Side-chain edits to a minibinder against the phosphokinase PhnN

The surface that the binder covers on ribose 1,5-bisphosphate phosphokinase PhnN, from Rhodospirillales, centres on a short helix bearing leucine, alanine and glycine. Beside it lie a loop near the start of the chain and a later stretch rich in arginine. All structures and binding effects described here are predicted by computation, and none has been measured in a laboratory.

The target sequence is: MAEAAQNSGGRLVLVVGPSGAGKDSVLEGARRALSGEAQFAFPRRIITRQSDPGSEEHFTLSEAAFARQREAGAFFLHWEAHGLHYALPGAIADALAGGRTVVANVSRAVIEEARRRHPATTVVVVTAPPEVLAGRLLARGREEAAAVQGRLARSAAQPSGPGVVTLMNDGPLEAAVERFLQVLRATPAEA

The starting design, a 63-residue minibinder, is: QPPPVSEEEVKRRLFRALRGPDPRRLRRRARRAYALSKRVPSESFRRRFELFFDEHPEYFEDQ

Computed backbone of the complex, before any changes:
Amino acid sequence: MAEAAQNSGGRLVLVVGPSGAGKDSVLEGARRALSGEAQFAFPRRIITRQSDPGSEEHFTLSEAAFARQREAGAFFLHWEAHGLHYALPGAIADALAGGRTVVANVSRAVIEEARRRHPATTVVVVTAPPEVLAGRLLARGREEAAAVQGRLARSAAQPSGPGVVTLMNDGPLEAAVERFLQVLRATPAEA
Amino acid sequence: QPPPVSEEEVKRRLFRALRGPDPRRLRRRARRAYALSKRVPSESFRRRFELFFDEHPEYFEDQ
């Protein structure tokens, strides 16, 4: 008896992909380009931090506060990665009901749940050739990668099937952002 | 107590493996690069190297 499944014409676009793919940069580029276009929403994620809250474009909660909000049903989706907890706020359901396109970076682990909650979900896999991914991950910007807090659970899951678009980010960021904008602006049909 | 290995040496070995056409050689060479990465002094580098392998097990789990 959870929230009734609503198909309001809004579209949920989930951005996933491996470390080094540049998902956050592609998403941020699209957010800036669509600034002022009310049909698009780029919600901030809610993230737990172990010792240093709140410097990124997200909302930060303690682990205890996160658990309380999760138990209260405050999140649209939630997942765990890199020793942290992540969520999308429940308010995105209102944006979807209002016909907006909601764009968010998530773990691929929540794709099935997202599709159950909102069937009009498109998955964009941001990736690159393995040597490009490795090169970006191993570059001298070590503090960013050092924030990783242990080994990730191995997951093979490259998403496939209907509603999956692969976006190759192996060249200039601007080209990847332009291709992503084409996906976001492609209206399924204006009735 | 084996001598330390540079980040550049380990990266060079990994990239050579990733560019090769043969999946068996890729896995063998990638595993060698991974073993050498344990001798790199930087913990941050070692963790990032592990993350790559964790997200791409198809290159490294053939047994």
């Amino acid at each position: 008896m959870a929230e009734a499944a609503q198909n309001s014409g809004g579209r949920l676009v989930l951005v996933v992909g491996p470390s080094g793919a540049g998902k956050d940069s592609v998403l941020e580029g699209a957010r800036r380009a669509l600034s002022g276009e009310a049909q698009f929403a780029f919600p901030r994620r809610i993230i737990t931090r172990q010792s240093d809250p709140g410097s990124e474009e997200h909302f930060t909660l303690s682990e205890a506060a996160f658990a309380r909000q999760r138990e209260a049903g405050a999140f649209f989706l939630h997942w765990e990665a890199h020793g942290l907890h992540y969520a999308l706020p429940g308010a995105i359901a209102d944006a979807l009901a209002g016909g907006r396109t909601v764009v968010a970076n998530v773990s691929r682990a929540v794709i099935e749940e997202a599709r159950r909650r909102h069937p009009a979900t498109t998955v964009v896999v941001v990736t690159a050739p393995p040597e490009v991914l490795a090169g970006r991950l191993l570059a001298r910007g070590r503090e960013e990668a050092a924030a990783v807090q242990g080994r990730l659970a191995r997951s093979a899951a490259q998403p496939s099937g209907p509603g999956v678009v692969t976006l190759m980010n192996d060249g200039p960021l601007e080209a990847a952002v332009e291709r992503f904008l084409q996906v976001l602006r492609a209206t399924p049909a204006e009735a | 107590q084996p001598p330390p290995v540079s980040e550049e040496e380990v990266k060079r070995r990994l990239f050579r493996a990733l560019r090769g056409p043969d999946p068996r050689r890729l896995r063998r060479r990638a595993r060698r690069a991974y073993a050498l990465s344990k001798r790199v002094p930087s913990e941050s580098f070692r963790r990032r190297f592990e993350l790559f392998f964790d997200e791409h097990p198809e290159y490294f789990e053939d047994q």

The binder meets this surface mainly through its first and third helices. In what follows, Pro18, Ser19 and all residues numbered above 63 belong to the target, and all others to the binder. Each variant is compared with the baseline, the best design up to that point.

The first variant changes Arg47 to Ile in the third helix, where the arginine only grazes target Ala146 and Val148. The predicted interface is about as stable as before. Isoleucine rests against Val148, but this peripheral contact seems to add little, and the edit is not kept.

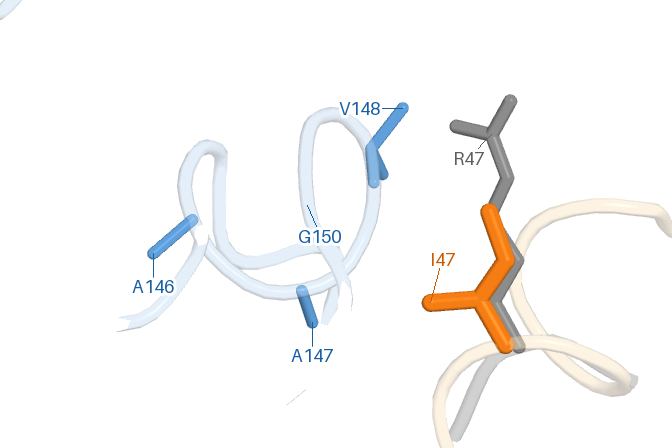
Arg47 to Ile near target Ala146 and Val148, with the old side chain gray, the new one orange and target residues blue. Here and below, any dashes link polar atoms that lie close in one sampled model; the text counts only contacts that most of the models share.

Leu51, in the same helix, lies against target Ser19 and Leu137. Following the edit of Leu51 to Ser, the target is expected to be bound far worse. No reliable binding arrangement emerges, probably because a small polar side chain cannot replace leucine's hydrophobic cover over Leu137.

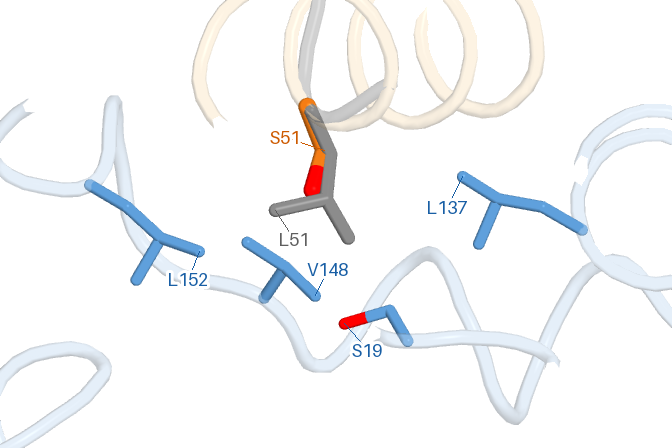
Leu51 to Ser, laid onto the earlier pose, with target Ser19 and Leu137.

Ser6 to Thr alters a loop residue with no lasting target contact. The edit is predicted to be neutral and is not retained. Threonine also stays clear of the target, and although salt bridges appear from Glu7 to Arg140 and from Glu50 to Arg151, they bring no evident benefit.

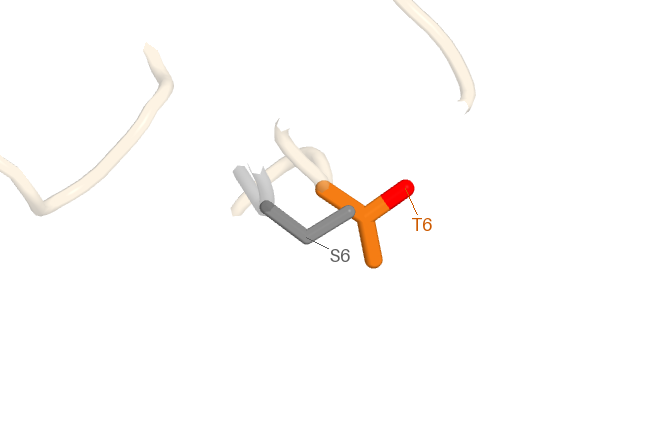
Ser6 to Thr, with no target residue close enough to draw.

Phe53 to Tyr adds a hydroxyl to a third-helix residue that likewise has no steady contact. The computed outcome is a gain in binding, and this variant becomes the baseline. Tyrosine does not engage the target either, but His56 now meets target Pro18. The effect may be indirect, through the positioning of the end of the helix.

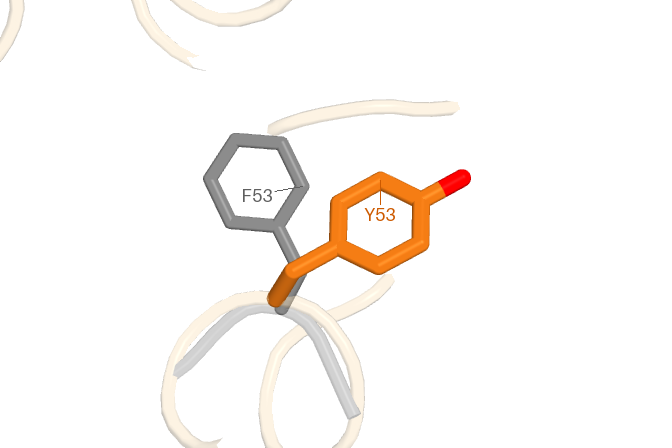
Phe53 to Tyr, with no target residue within drawing range.

In the first helix, Phe15 covers target Ala134 and Gly135. After Phe15 to Met, the modelled interface is about equally stable, and the baseline stands. Methionine touches Glu131 and Gly135, while Arg19 also reaches Glu131, suggesting that an aromatic ring is dispensable here.

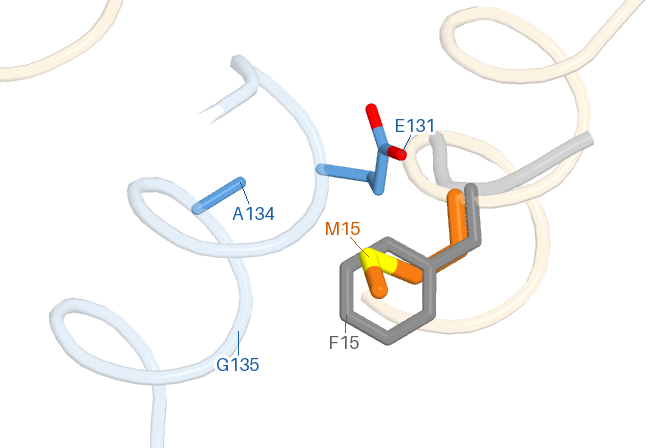
Phe15 to Met beside target Glu131, Ala134 and Gly135.

Glu55, in the third helix, sits against target Ser19 and hydrogen-bonds to it, including to its backbone. With Glu55 to Tyr, binding is predicted to be far weaker. Tyrosine touches Ser19, Leu137 and Ala147 and bonds to the Ala147 backbone, but the binder shifts. Phe45 leaves Leu138 and Arg48 leaves Leu137. New contacts, including a salt bridge from Asp54 to Arg151, apparently cannot make up for these losses and the missing bonds to Ser19.

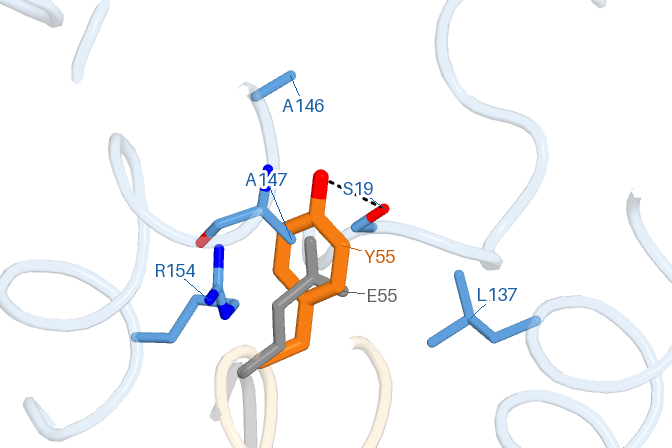
Glu55 to Tyr, with the old binder laid onto the new pose, near target Ser19, Leu137 and Ala147.

Phe52 to Ile replaces a third-helix ring lying on target Ala134 and Leu137. The model rates this a worse binder. Isoleucine keeps both contacts and adds Leu138, yet the pose moves, parting Arg48 from Leu137 and Leu51 from Ser19. The shorter, branched side chain probably makes the helix settle differently.

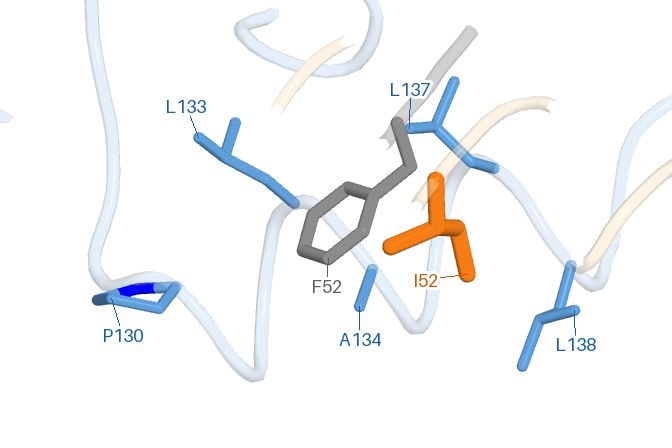
Phe52 to Ile against target Ala134, Leu137 and Leu138.

Glu55 to Arg reverses the charge of the residue that hydrogen-bonds to target Ser19. The predicted result is a large loss of binding. The complex has no dependable pose, plausibly because arginine is longer and donates hydrogen bonds where the carboxylate accepts them.

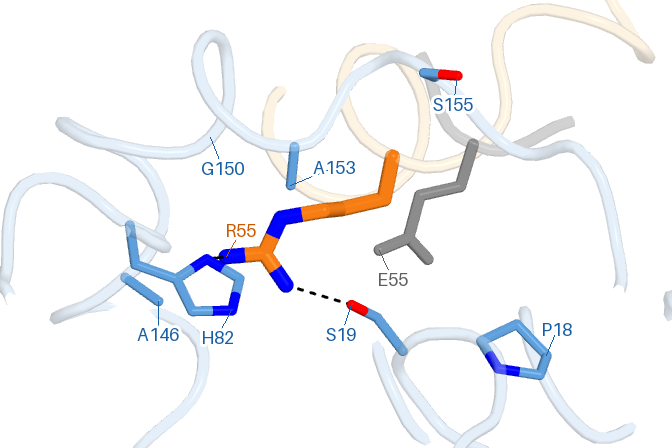
Glu55 to Arg near target Pro18 and Ser19.

Lys11, in the first helix, leans on target Leu138. After Lys11 to Asp, the computed interface is much less stable, and the binder cannot be placed with confidence. Lysine's long hydrocarbon stem can cover a leucine, whereas aspartate would probably bring a charge close to that nonpolar surface.

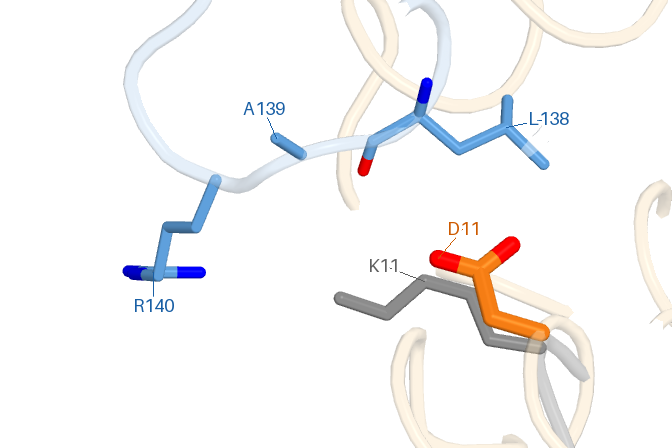
Lys11 to Asp, laid onto the earlier pose, with target Leu138, Ala139 and Arg140.

Phe49 contacts the same Leu138 from the third helix. Following Phe49 to Tyr, the target is expected to be bound less well. The ring still meets Leu138, and Asp54 gains a backbone hydrogen bond with Ser155, so the contacts do not explain the loss. A hydroxyl may be costly in these hydrophobic surroundings.

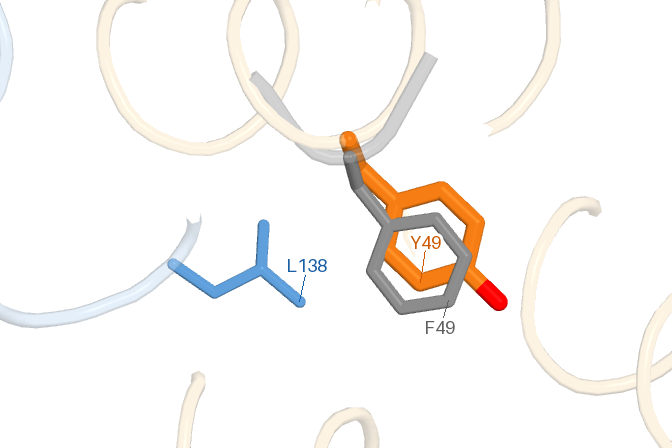
Phe49 to Tyr beside target Leu138.

Phe15 to Ile returns to the ring over target Ala134 and Gly135. This variant is predicted to bind better and becomes the baseline. Isoleucine touches only Gly135, but Leu14 now reaches Ala134, Arg19 reaches Glu131 and Arg48 reaches Ala147. Glycine offers an almost flat surface, and a compact side chain may let the helices approach more closely than phenylalanine or the longer methionine does.

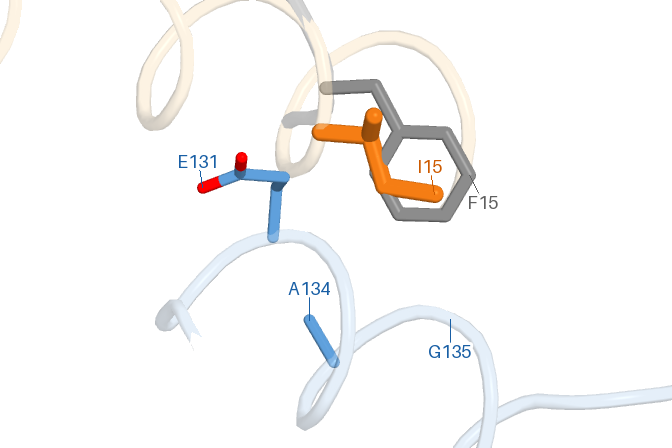
Phe15 to Ile facing target Glu131, Ala134 and Gly135.

Phe52 now spans target Leu133, Ala134 and Leu137. The modelled outcome of Phe52 to Val is a large loss of binding. Valine reaches only Leu137 and Leu138, while Arg48 loses Leu137 and Ala147 and ends up near the like-charged Arg140. Together with the isoleucine result, this suggests that the site needs the ring's full volume.

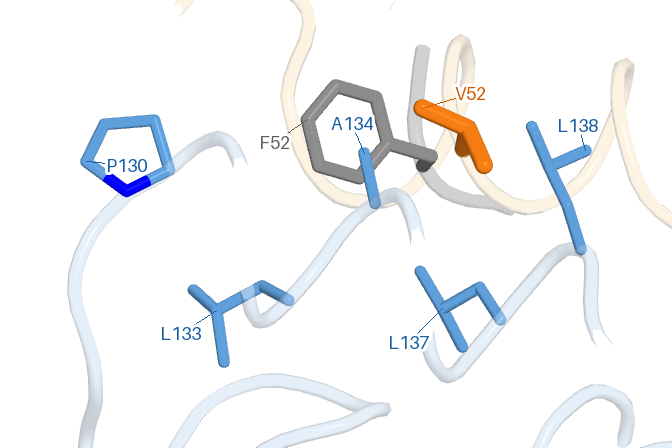
Phe52 to Val with target Leu133, Ala134, Leu137 and Leu138.

Leu18, in the first helix, rests on target Pro130 and Glu131. After Leu18 to Tyr, the predicted interface is far less stable. Both contacts persist and only that between Arg48 and Ala147 disappears, which hardly accounts for so large an effect. The ring may be too bulky here.

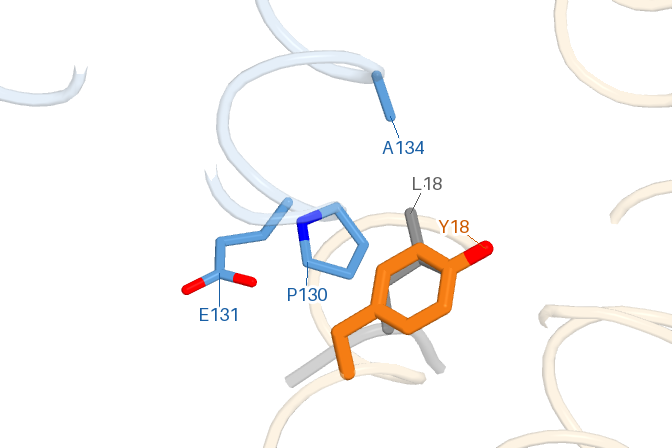
Leu18 to Tyr beside target Pro130 and Glu131.

The next variant combines Ile15 to Tyr, Leu51 to Gln and Glu55 to Phe. In the baseline, Ile15 touches target Gly135, Leu51 touches Ser19, Leu137, Ala147 and Arg151, and Glu55 bonds to Ser19. Binding is expected to be much poorer. In a shifted pose, Tyr15 covers Ala134 and Gly135, Gln51 merely brushes the target, and Phe55 meets Ser19, Leu137 and Gly150 without hydrogen bonds. Lys11 and Phe45 lose Leu138, and Leu14 loses Ala134. No single edit can be blamed, although the result agrees with earlier losses at positions 51 and 55.

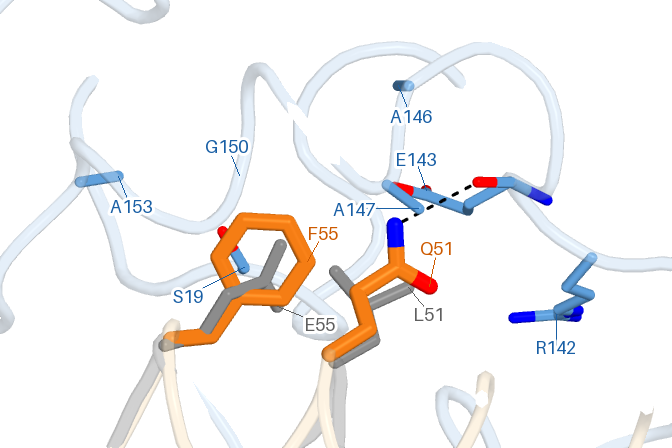
Glu55 to Phe and Leu51 to Gln, with the old binder laid onto the new pose, near target Ser19, Ala146, Ala147 and Gly150.

Leu14 to Tyr enlarges the first-helix residue lying on target Ala134. The model rates this a far worse binder. It finds no convincing pose, perhaps because the ring cannot fit where the two helices run close together.

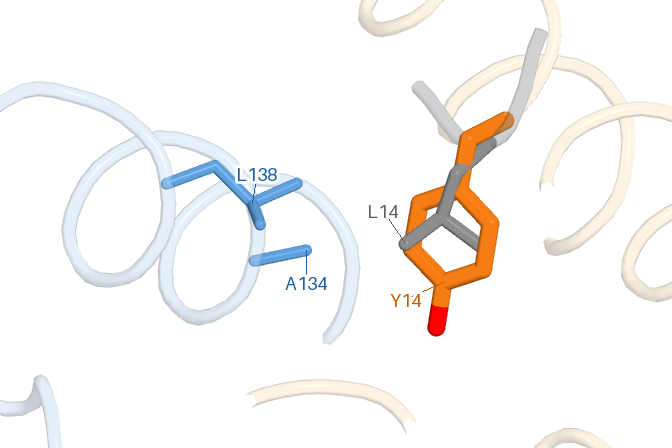
Leu14 to Tyr near target Ala134 and Leu138.

Another variant joins Pro2 to Leu, Gly20 to Asn and Leu51 to Ile. The first two are loop positions without steady target contacts, while Leu51 touches Ser19, Leu137, Ala147 and Arg151. The computed outcome is a gain in binding, and all three edits enter the baseline. Leu2 and Asn20 stay off the target, Ile51 retains only Leu137, and Arg48 loses Ala147. These contacts do not explain the gain, nor can any one edit be credited, but isoleucine does preserve hydrophobic cover over Leu137.

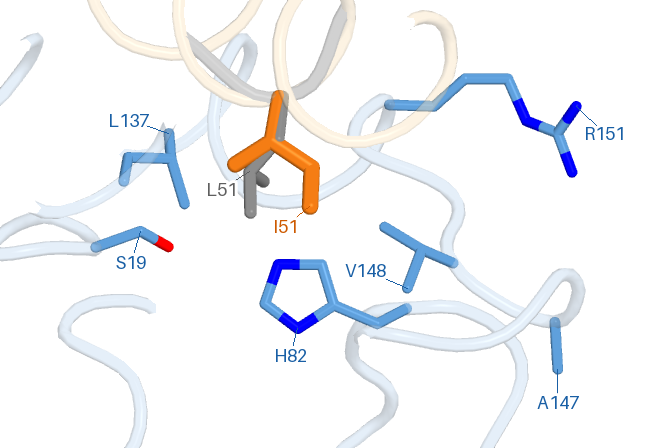
Leu51 to Ile with target Ser19, Leu137, Ala147 and Arg151.

Asp62 to Pro alters a loop residue near the binder's C-terminus that has no stable contact with the target. The predicted interface is as stable as before. Proline also remains unengaged, and the edit is dropped.

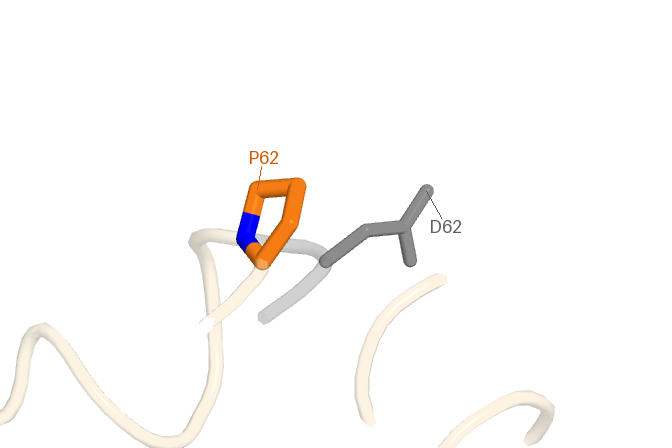
Asp62 to Pro, with no target residue near enough to show.

Glu58 to Gln removes a charge from another loop residue without a regular target partner. The target is expected to be bound about as well as by the baseline, which is retained. Glutamine finds no partner either, so this charge seems unimportant.

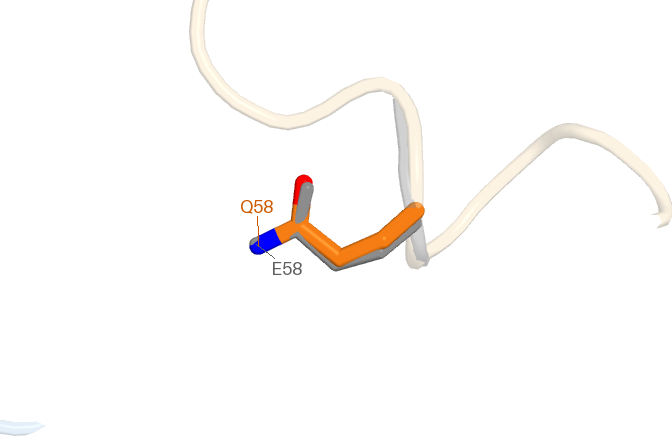
Glu58 to Gln, with no target residue close enough to draw.

The best design overall carries Pro2 to Leu, Phe15 to Ile, Gly20 to Asn, Leu51 to Ile and Phe53 to Tyr. It is predicted to bind far better than the starting design, with a confidently modelled interface.

Its sequence is: QLPPVSEEEVKRRLIRALRNPDPRRLRRRARRAYALSKRVPSESFRRRFEIFYDEHPEYFEDQ

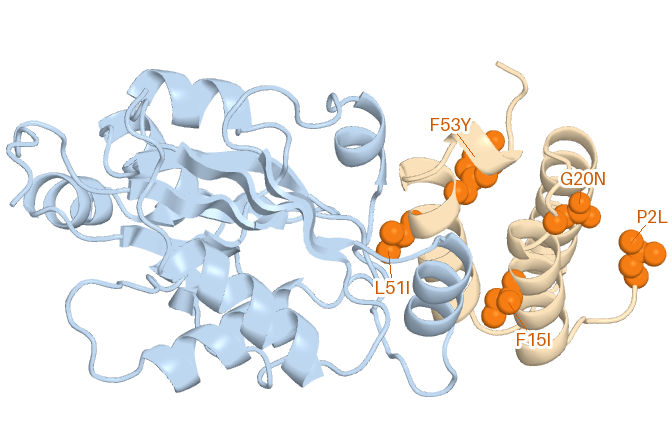
The final complex, with the target pale blue, the binder pale orange and side chains that differ from the start as orange spheres.

The predictions favor a binder that covers the target helix from Pro130 to Leu138 with closely fitted nonpolar groups. This means leucines at binder positions 14 and 18, a compact isoleucine at 15 over Gly135, a full phenylalanine ring at 52 over Ala134 and Leu137, and leucine or isoleucine at 51. Target Leu138 is covered by Phe45, Phe49 and the long stem of Lys11. Among polar contacts, the predictions favor keeping Glu55 bonded to target Ser19. The final model also has Arg48 bonded to the backbone of Leu137 and Ala139, and Asp54 paired with Arg154, though neither binder residue is tested by an edit.

The changes to avoid, on these predictions, are tyrosine at 14, 18 or 49, aspartate at 11, a small polar residue at 51, a smaller branched residue at 52, and an aromatic or positive residue at 55. Away from the interface, the single loop edits make little predicted difference, whereas tyrosine at 53 is favored without any steady contact of its own.